Interviewer: The target is a YCII-related domain-containing protein from Actinomycetes, possibly just one domain of it.

Target sequence: MTRLSPELSISAQPGSSVRQRGSIQGPYPGKVCLMAKYMLLIYGDAEQWESMTPEQGAAHDAAHVAFRDSAGVQIIGGHELVSSPVATSLRADAAGDVMLTDGPFLETKEALGGYYLLEADDLDQVVKLASLLPEVRAGHSGVEIRPVLEHE

The starting minibinder has 73 residues: SPSEDTLEFHQIMLGNAREANEKGAEYAAPLLAYLIEQAKEDYGEEALEAVEDLEDFEDIWDALLEFLEEENQ

Here is the predicted structure of the unmutated complex.
């Protein structure tokens, strides 16, 4: 997460998220319950999202609030992203120089628009929660569920 | 007719709408509008007809719940 302390920023490495897994210790030493983590990657057609009436937008936002209320403490992260044309993409060229390009890395009809990070017992629970999202029900969007790779 | 998963979606979301209404009508109204449209998509225009003449949250909520119960007998 974004700790703004200069000391924390300097010492924080990309791998710090892996360490959170190993601290799960319950009051019952003979049983360890390890919840898995899942990314809900929300894709959609930006033109369709931008064309919503204020009423449709309010309904769409309310469905997201309802999703968050249902998922409760299982949500451990999530953000809505600005539209993909605002993105900056980086890739090294054949000479090894880093090239910057305006826009998303992949040009797709349905682009990444946001995400949630969930903790859950299994995929079935995640599917039931994700099915509440309005993007699952709309014909111009969808949700990809991707388990998070866990390390020691 | 719609599946058990479809019924569960509506039941959970109706619960969310009531919780939103406990916070204030302005939080519940957009969600209830969304749910009416989803019910229309899943069950047809009869869902809209069940609530179209109602204005109060409690009346609409009760009518939607009753409609869902009748559709899944």
């Amino acid at each position: 997460m974004t700790r703004l302390s200069p000391e924390l920023s300097i010492s924080a490495q990309p791998g710090s998220s892996v360490r959170q897994r190993g601290s799960i210790q319950g009051p019952y030493p003979g049983k360890v319950c390890l919840m898995a983590k899942y990314m809900l990657l929300i894709y959609g057609d930006a033109e369709q999202w931008e064309s919503m009436t204020p009423e449709q937008g309010a309904a769409h936002d309310a469905a997201h609030v309802a999703f968050r209320d249902s998922a409760g403490v299982q949500i451990i992260g999530g953000h809505e992203l600005v539209s993909s044309p605002v993105a900056t993409s980086l890739r090294a060229d054949a000479a090894g120089d880093v090239m910057l390009t305006d826009g998303p890395f992949l040009e797709t009809k349905e682009a990444l628009g946001g995400y949630y990070l969930l903790e859950a017992d299994d995929l079935d629970q995640v599917v039931k929660l994700a099915s509440l999202l309005p993007e699952v029900r709309a014909g111009h969007s969808g949700v990809e569920i991707r388990p998070v790779l866990e390390h020691e | 007719s719609p599946s058990e998963d479809t019924l569960e979606f509506h039941q959970i979301m109706l619960g969310n709408a009531r919780e939103a209404n406990e916070k204030g009508a302005e939080y519940a109204a957009p969600l209830l509008a969304y749910l009416i449209e989803q019910a229309k998509e899943d069950y047809g225009e009869e869902a809209l007809e069940a609530v179209e003449d109602l204005e109060d949250f409690e009346d609409i909520w009760d009518a939607l719940l009753e409609f869902l119960e009748e559709e899944n007998q």

How does it sit?

Designer: Its first two helices lie against a helical patch of the target. All structures and binding effects here are computed estimates, untested by experiment.

From helix 1, the binder's F9, I12 and M13 gather around target L132, with M13 also reaching A63 and A66, while N16 makes hydrogen bonds. From helix 2, P30, L31 and Y34 cover an alanine-rich stretch of the target. Binder E8, K23 and D42 form salt bridges with target K128, D69 and R137, respectively. Binder Q38 also meets R137, and binder E19 lies near the like charge of D69.

Interviewer: Each round makes one swap in the best binder so far, the reference. What does D42A do?

Designer: D42, on helix 2, pairs with target R137. With alanine there, predicted binding is sharply reduced, and the model finds no reliable placement for the binder. A methyl group cannot balance arginine's charge, so losing the salt bridge is the likely cause.

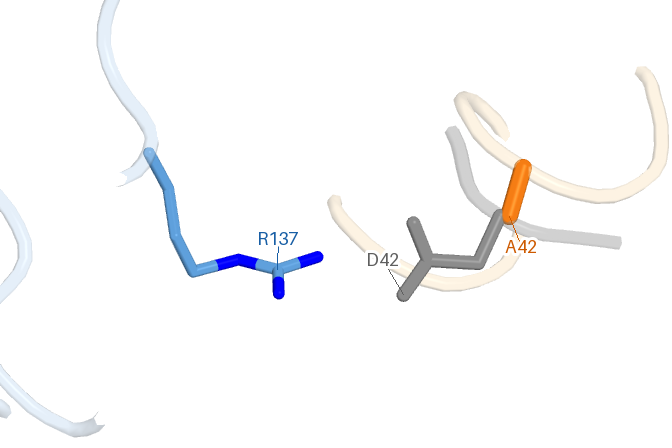
D42A overlaid on the earlier pose near target R137, with the old side chain gray, the new one orange and target residues blue. In every panel, a dashed line is a polar contact in that particular model; the discussion ignores those that don't recur across predictions.

Interviewer: And D42G, at the same salt bridge?

Designer: Predicted binding is again greatly reduced, with no dependable pose. Glycine can loosen a helix, but helix-friendly alanine fares badly too, so the missing carboxylate is the simpler explanation.

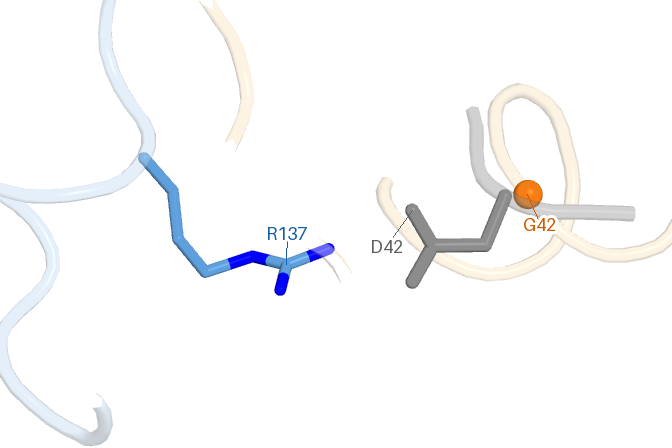
D42G superimposed on the earlier pose, with target R137.

Interviewer: What about Y34I?

Designer: Y34, on helix 2, rests against target A59, A63 and P134. The swap leaves predicted binding much reduced and the pose uncertain. Isoleucine is hydrophobic, but short and branched, and probably cannot span those residues as a flat ring does.

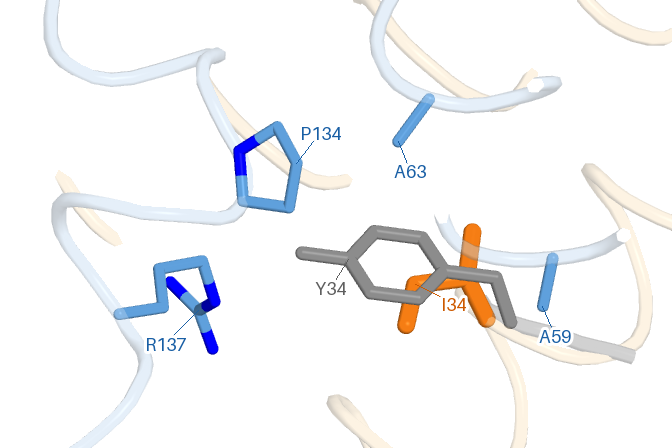
Y34I on the earlier pose, beside target A59, A63, P134 and R137.

Interviewer: How does K23Y fare?

Designer: K23, on helix 1, forms the salt bridge to target D69. Predicted binding is strongly reduced, and no convincing complex emerges. Tyrosine removes the charge and adds a bulky ring, though this round cannot tell us which matters.

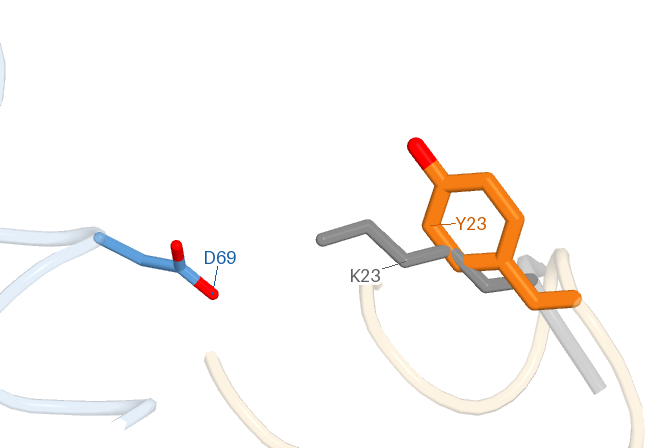
K23Y overlaid on the earlier pose, with target D69.

Interviewer: What happens with L31H?

Designer: L31, on helix 2, touches target A62 and A66. Histidine brings a large reduction in predicted binding, and the binder's position becomes unclear. Alanine side chains offer only methyl groups, so a polar ring presumably gives up water there without finding a hydrogen-bond partner.

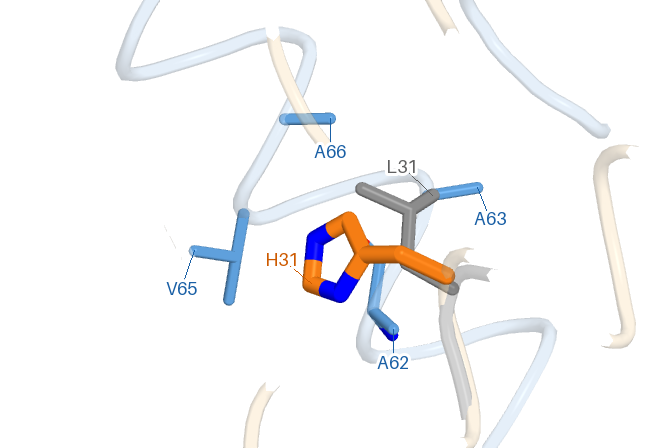
L31H on the earlier pose, facing target A62, A63, V65 and A66.

Interviewer: Back at position 34, what does Y34E do?

Designer: It replaces the ring lying over target A59, A63 and P134. Predicted binding is heavily reduced, with no trustworthy arrangement. Glutamate likely loses the ring's broad contact while bringing charge to a nonpolar surface.

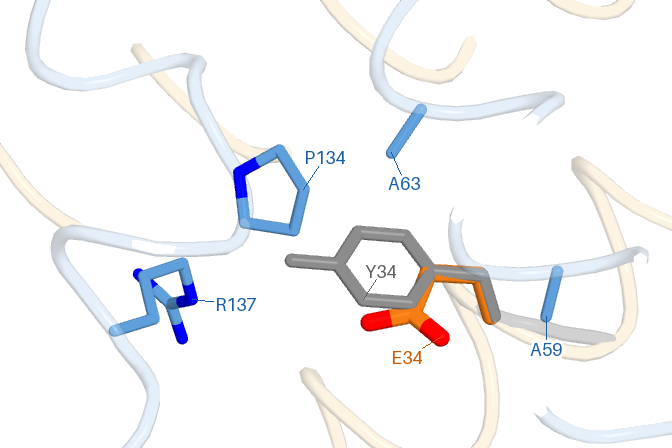
Y34E superimposed on the earlier pose, with target A59, A63, P134 and R137.

Interviewer: And Y34R, replacing the same ring?

Designer: Here too predicted binding is greatly reduced, and the pose is unresolved. Arginine has length but is flexible and charged. With hydrophobic, acidic and basic replacements all faring poorly, the common loss seems to be tyrosine's shape.

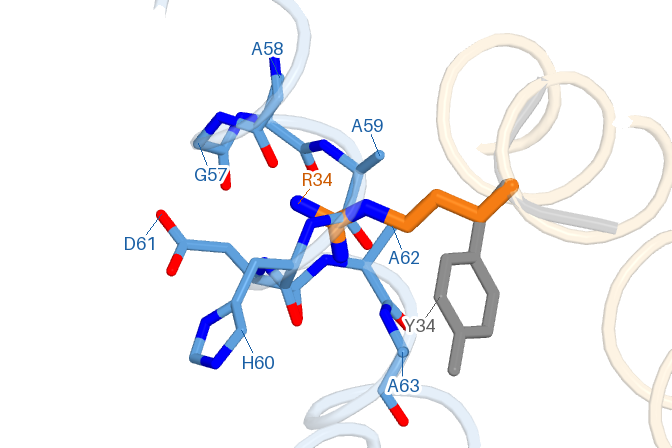
Y34R on the earlier pose, alongside target residues Q56 through A63.

Interviewer: How about L31K?

Designer: This swaps out the leucine against target A62 and A66. The result is far weaker predicted binding, with no reliable docking. Like histidine, lysine probably puts a polar group where the target offers a snug nonpolar contact.

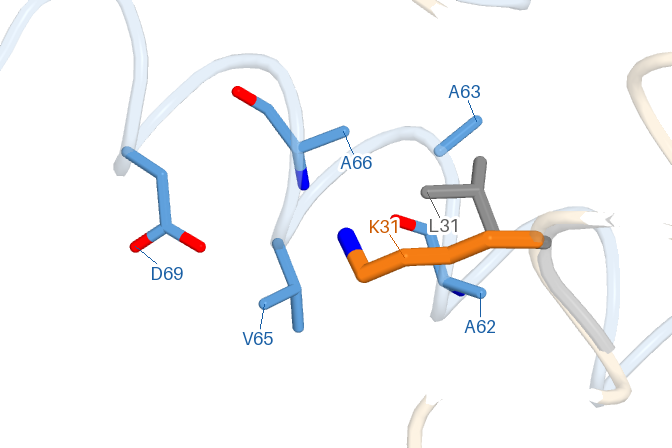
L31K overlaid on the earlier pose, near target A62, A63, V65, A66 and D69.

Interviewer: What comes of Q38N?

Designer: Q38, on helix 2, lies against target R137 and hydrogen-bonds to it. Predicted binding is steeply reduced, leaving the pose in doubt. Asparagine keeps the amide but is one carbon shorter, which suggests that reach matters as well as chemistry.

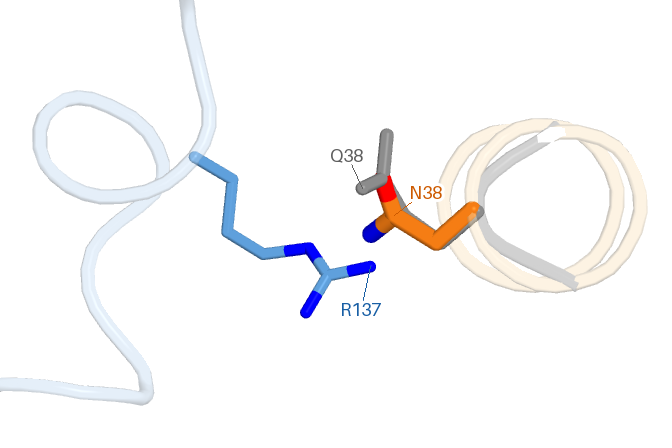
Q38N on the earlier pose, with target R137.

Interviewer: Over on helix 1, what about F9K?

Designer: F9 nestles against target L132 and R137. With lysine, predicted binding is much reduced, and the model cannot settle on a placement. The swap removes a ring suited to both leucine and the flat face of arginine, and may add repulsion from R137.

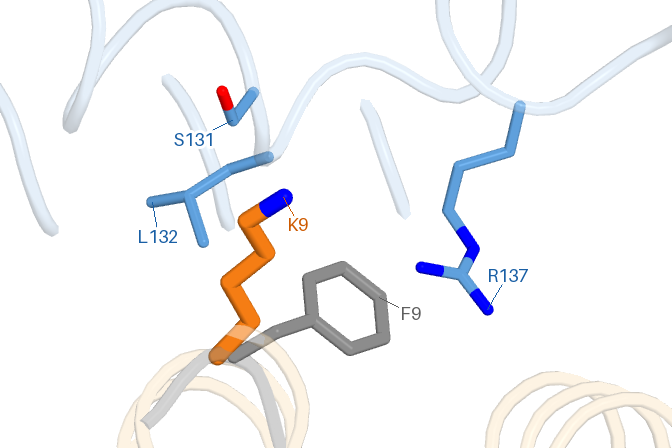
F9K superimposed on the earlier pose, beside target S131, L132 and R137.

Interviewer: What does E58D do?

Designer: Binder E58 is on helix 4 and has no consistent contact with the target. Predicted binding is improved, so E58D becomes part of the reference. The aspartate, equally charged but shorter, makes no consistent contact either. The effect may be indirect, and the contacts do not explain it.

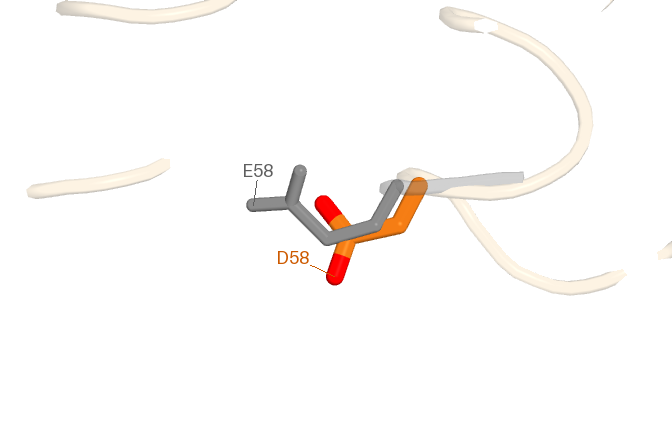
E58D, with no target residue close enough to be drawn.

Interviewer: And F9L?

Designer: It replaces the ring against target L132 and R137. Compared with the new reference, predicted binding is sharply reduced, with no credible pose. Leucine is nonpolar and uncharged, so hydrophobicity alone appears insufficient. The ring's size and flatness probably count.

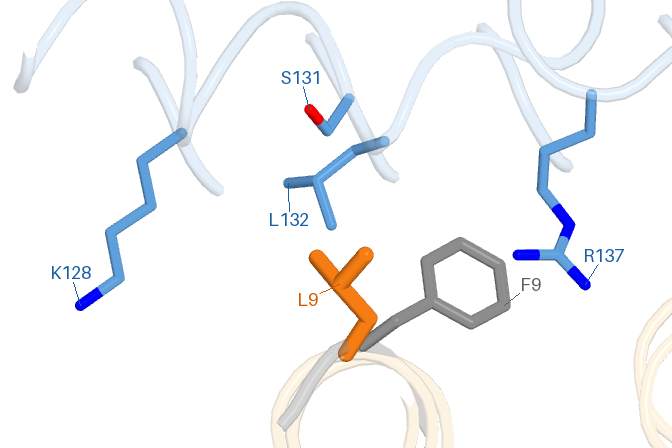
F9L on the earlier pose, near target K128, S131, L132 and R137.

Interviewer: What happens with Y27Q?

Designer: Y27, on helix 2, has no lasting contact with the target. The swap gives improved predicted binding and joins E58D in the reference. Q27 now lies against target A62 and V65. Its slimmer, flexible chain may settle where the ring does not, extending the surface covered by neighboring L31. The new contact is packing, with no hydrogen bond to the target evident.

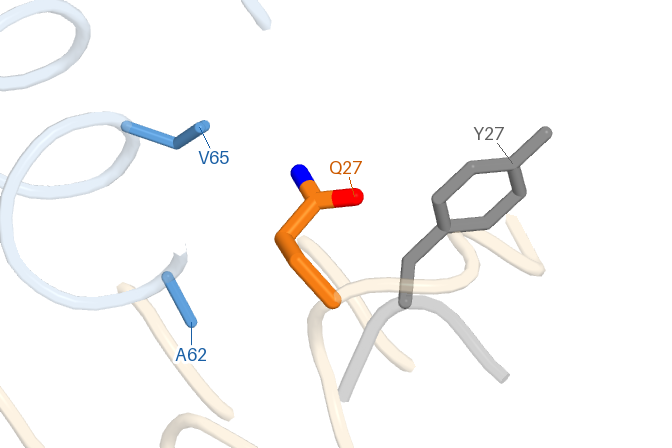
Y27Q with target A62 and V65.

Interviewer: How does L31V fare?

Designer: Again the leucine touching target A62 and A66 is replaced. Predicted binding is greatly reduced, and the placement is unreliable. Valine is nonpolar but shorter and less comfortable in a helix. Taken with histidine and lysine, it suggests the position needs leucine's fit as well as its oily character.

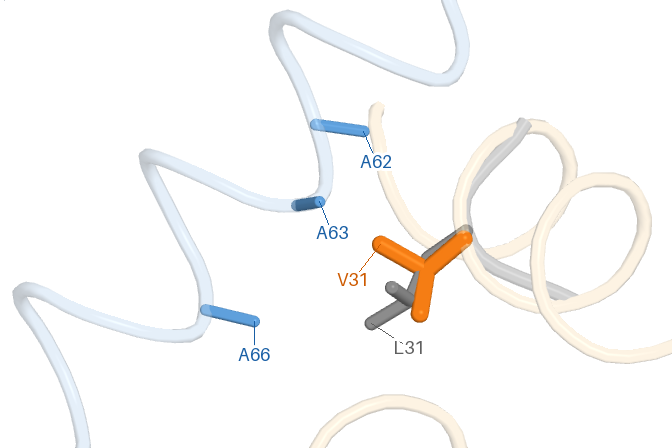
L31V with target A62, A63 and A66.

Interviewer: What about F9E?

Designer: This removes the phenylalanine beside target L132 and R137. A large reduction in predicted binding follows, without a well-defined pose. Glutamate could in principle pair with arginine, but that evidently does not compensate. All three swaps here lose the aromatic ring, the likeliest shared cause.

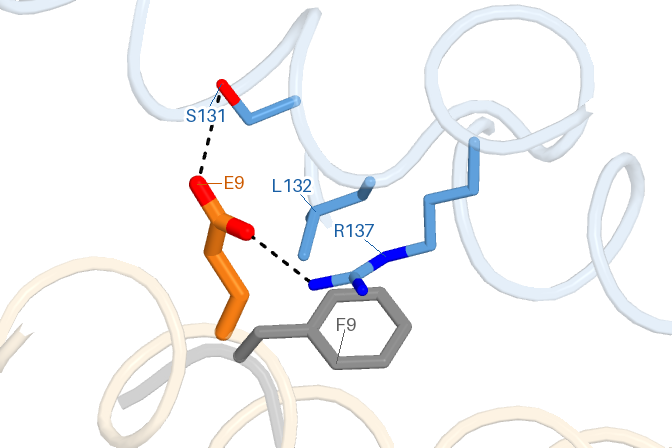
F9E with target S131, L132 and R137.

Interviewer: And K23L?

Designer: In the current reference, K23 no longer holds its bridge to target D69 or any other regular target contact. With leucine, predicted binding is strongly reduced, and no dependable complex forms in the model. The contacts do not explain this. Both tyrosine and leucine remove a positive charge from a very acidic binder, which might matter, but a lost salt bridge cannot account for both results.

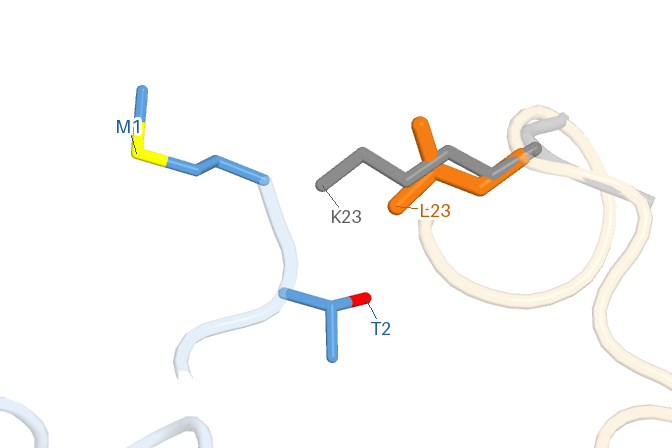
K23L overlaid on the earlier pose, with target M1 and T2.

Interviewer: What does Q38R do?

Designer: It replaces the glutamine that touches and hydrogen-bonds to target R137. Predicted binding is far reduced, and the binder has no clear position. A longer, positive side chain plausibly crowds and repels R137. Like asparagine, it gives up a neutral amide at glutamine's reach.

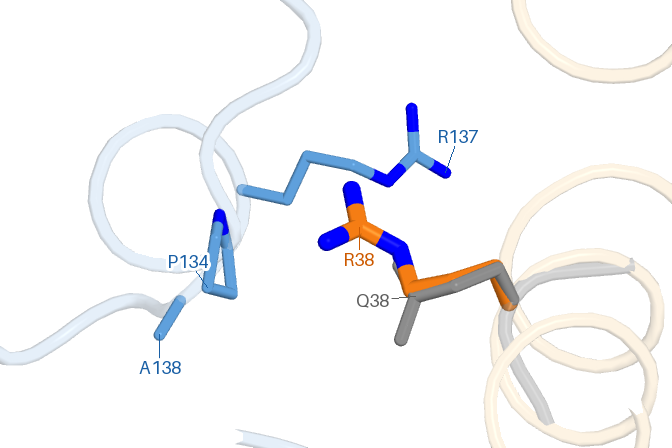
Q38R on the earlier pose, near target P134, R137 and A138.

Interviewer: How about N16P?

Designer: N16, on helix 1, touches target A66 and hydrogen-bonds to both its backbone and S70. Predicted binding is heavily reduced. Proline still touches A66, but both hydrogen bonds disappear and the binder shifts. Proline also lacks the backbone NH that a helix relies on, so distortion may add to the loss.

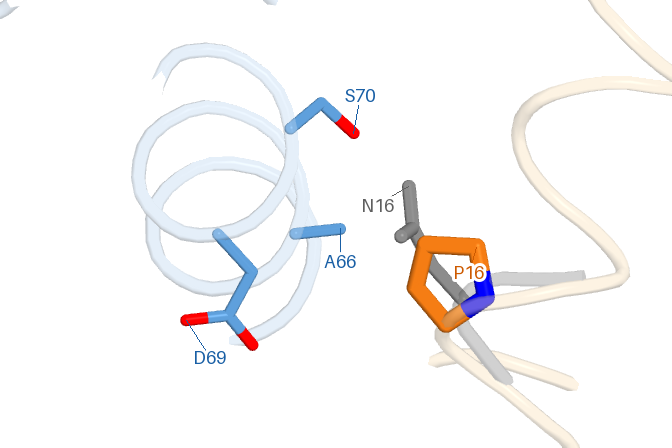
N16P with target A66, D69 and S70.

Interviewer: Which design comes out best overall?

Designer: The one carrying E58D and Y27Q. Its predicted binding is greatly improved over the start, and its interface is modeled with confidence.

Its sequence is: SPSEDTLEFHQIMLGNAREANEKGAEQAAPLLAYLIEQAKEDYGEEALEAVEDLEDFDDIWDALLEFLEEENQ

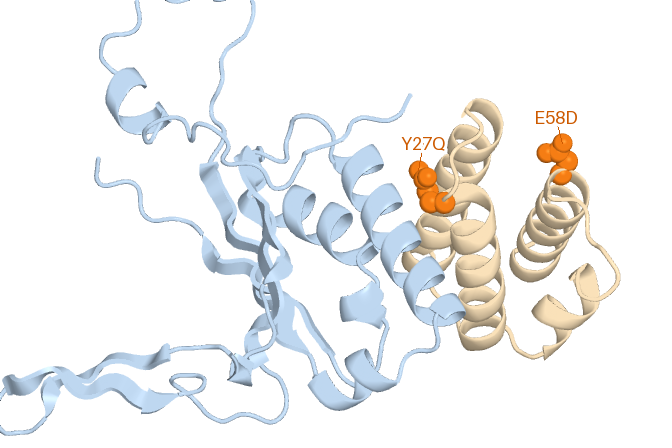
The whole final complex, with the target pale blue, the binder pale orange and side chains that differ from the start as orange spheres.

Interviewer: So what does this target want from a binder?

Designer: The predictions favor closely fitted side chains over its small nonpolar residues. That means binder F9 against target L132 and R137, L31 against A62 and A66, and Y34 across A59, A63 and P134. Binder I12, M13 and P30 complete that surface, though no swap probes them, and glutamine at binder position 27 extends it to target V65.

They also favor well-placed polar partners: binder Q38 and an acidic D42 for target R137, and binder N16 for the A66 backbone and S70. The starting salt bridges to target K128 and D69 are absent from the final interface. Even so, lysine is preferred at binder position 23, as is aspartate at 58, for reasons the contacts leave open.

On these predictions, avoid charged or polar replacements at binder positions 9, 31 and 34, and smaller hydrophobic ones too. Avoid proline at 16, a shorter amide or a positive charge at 38, and removing the acid at 42.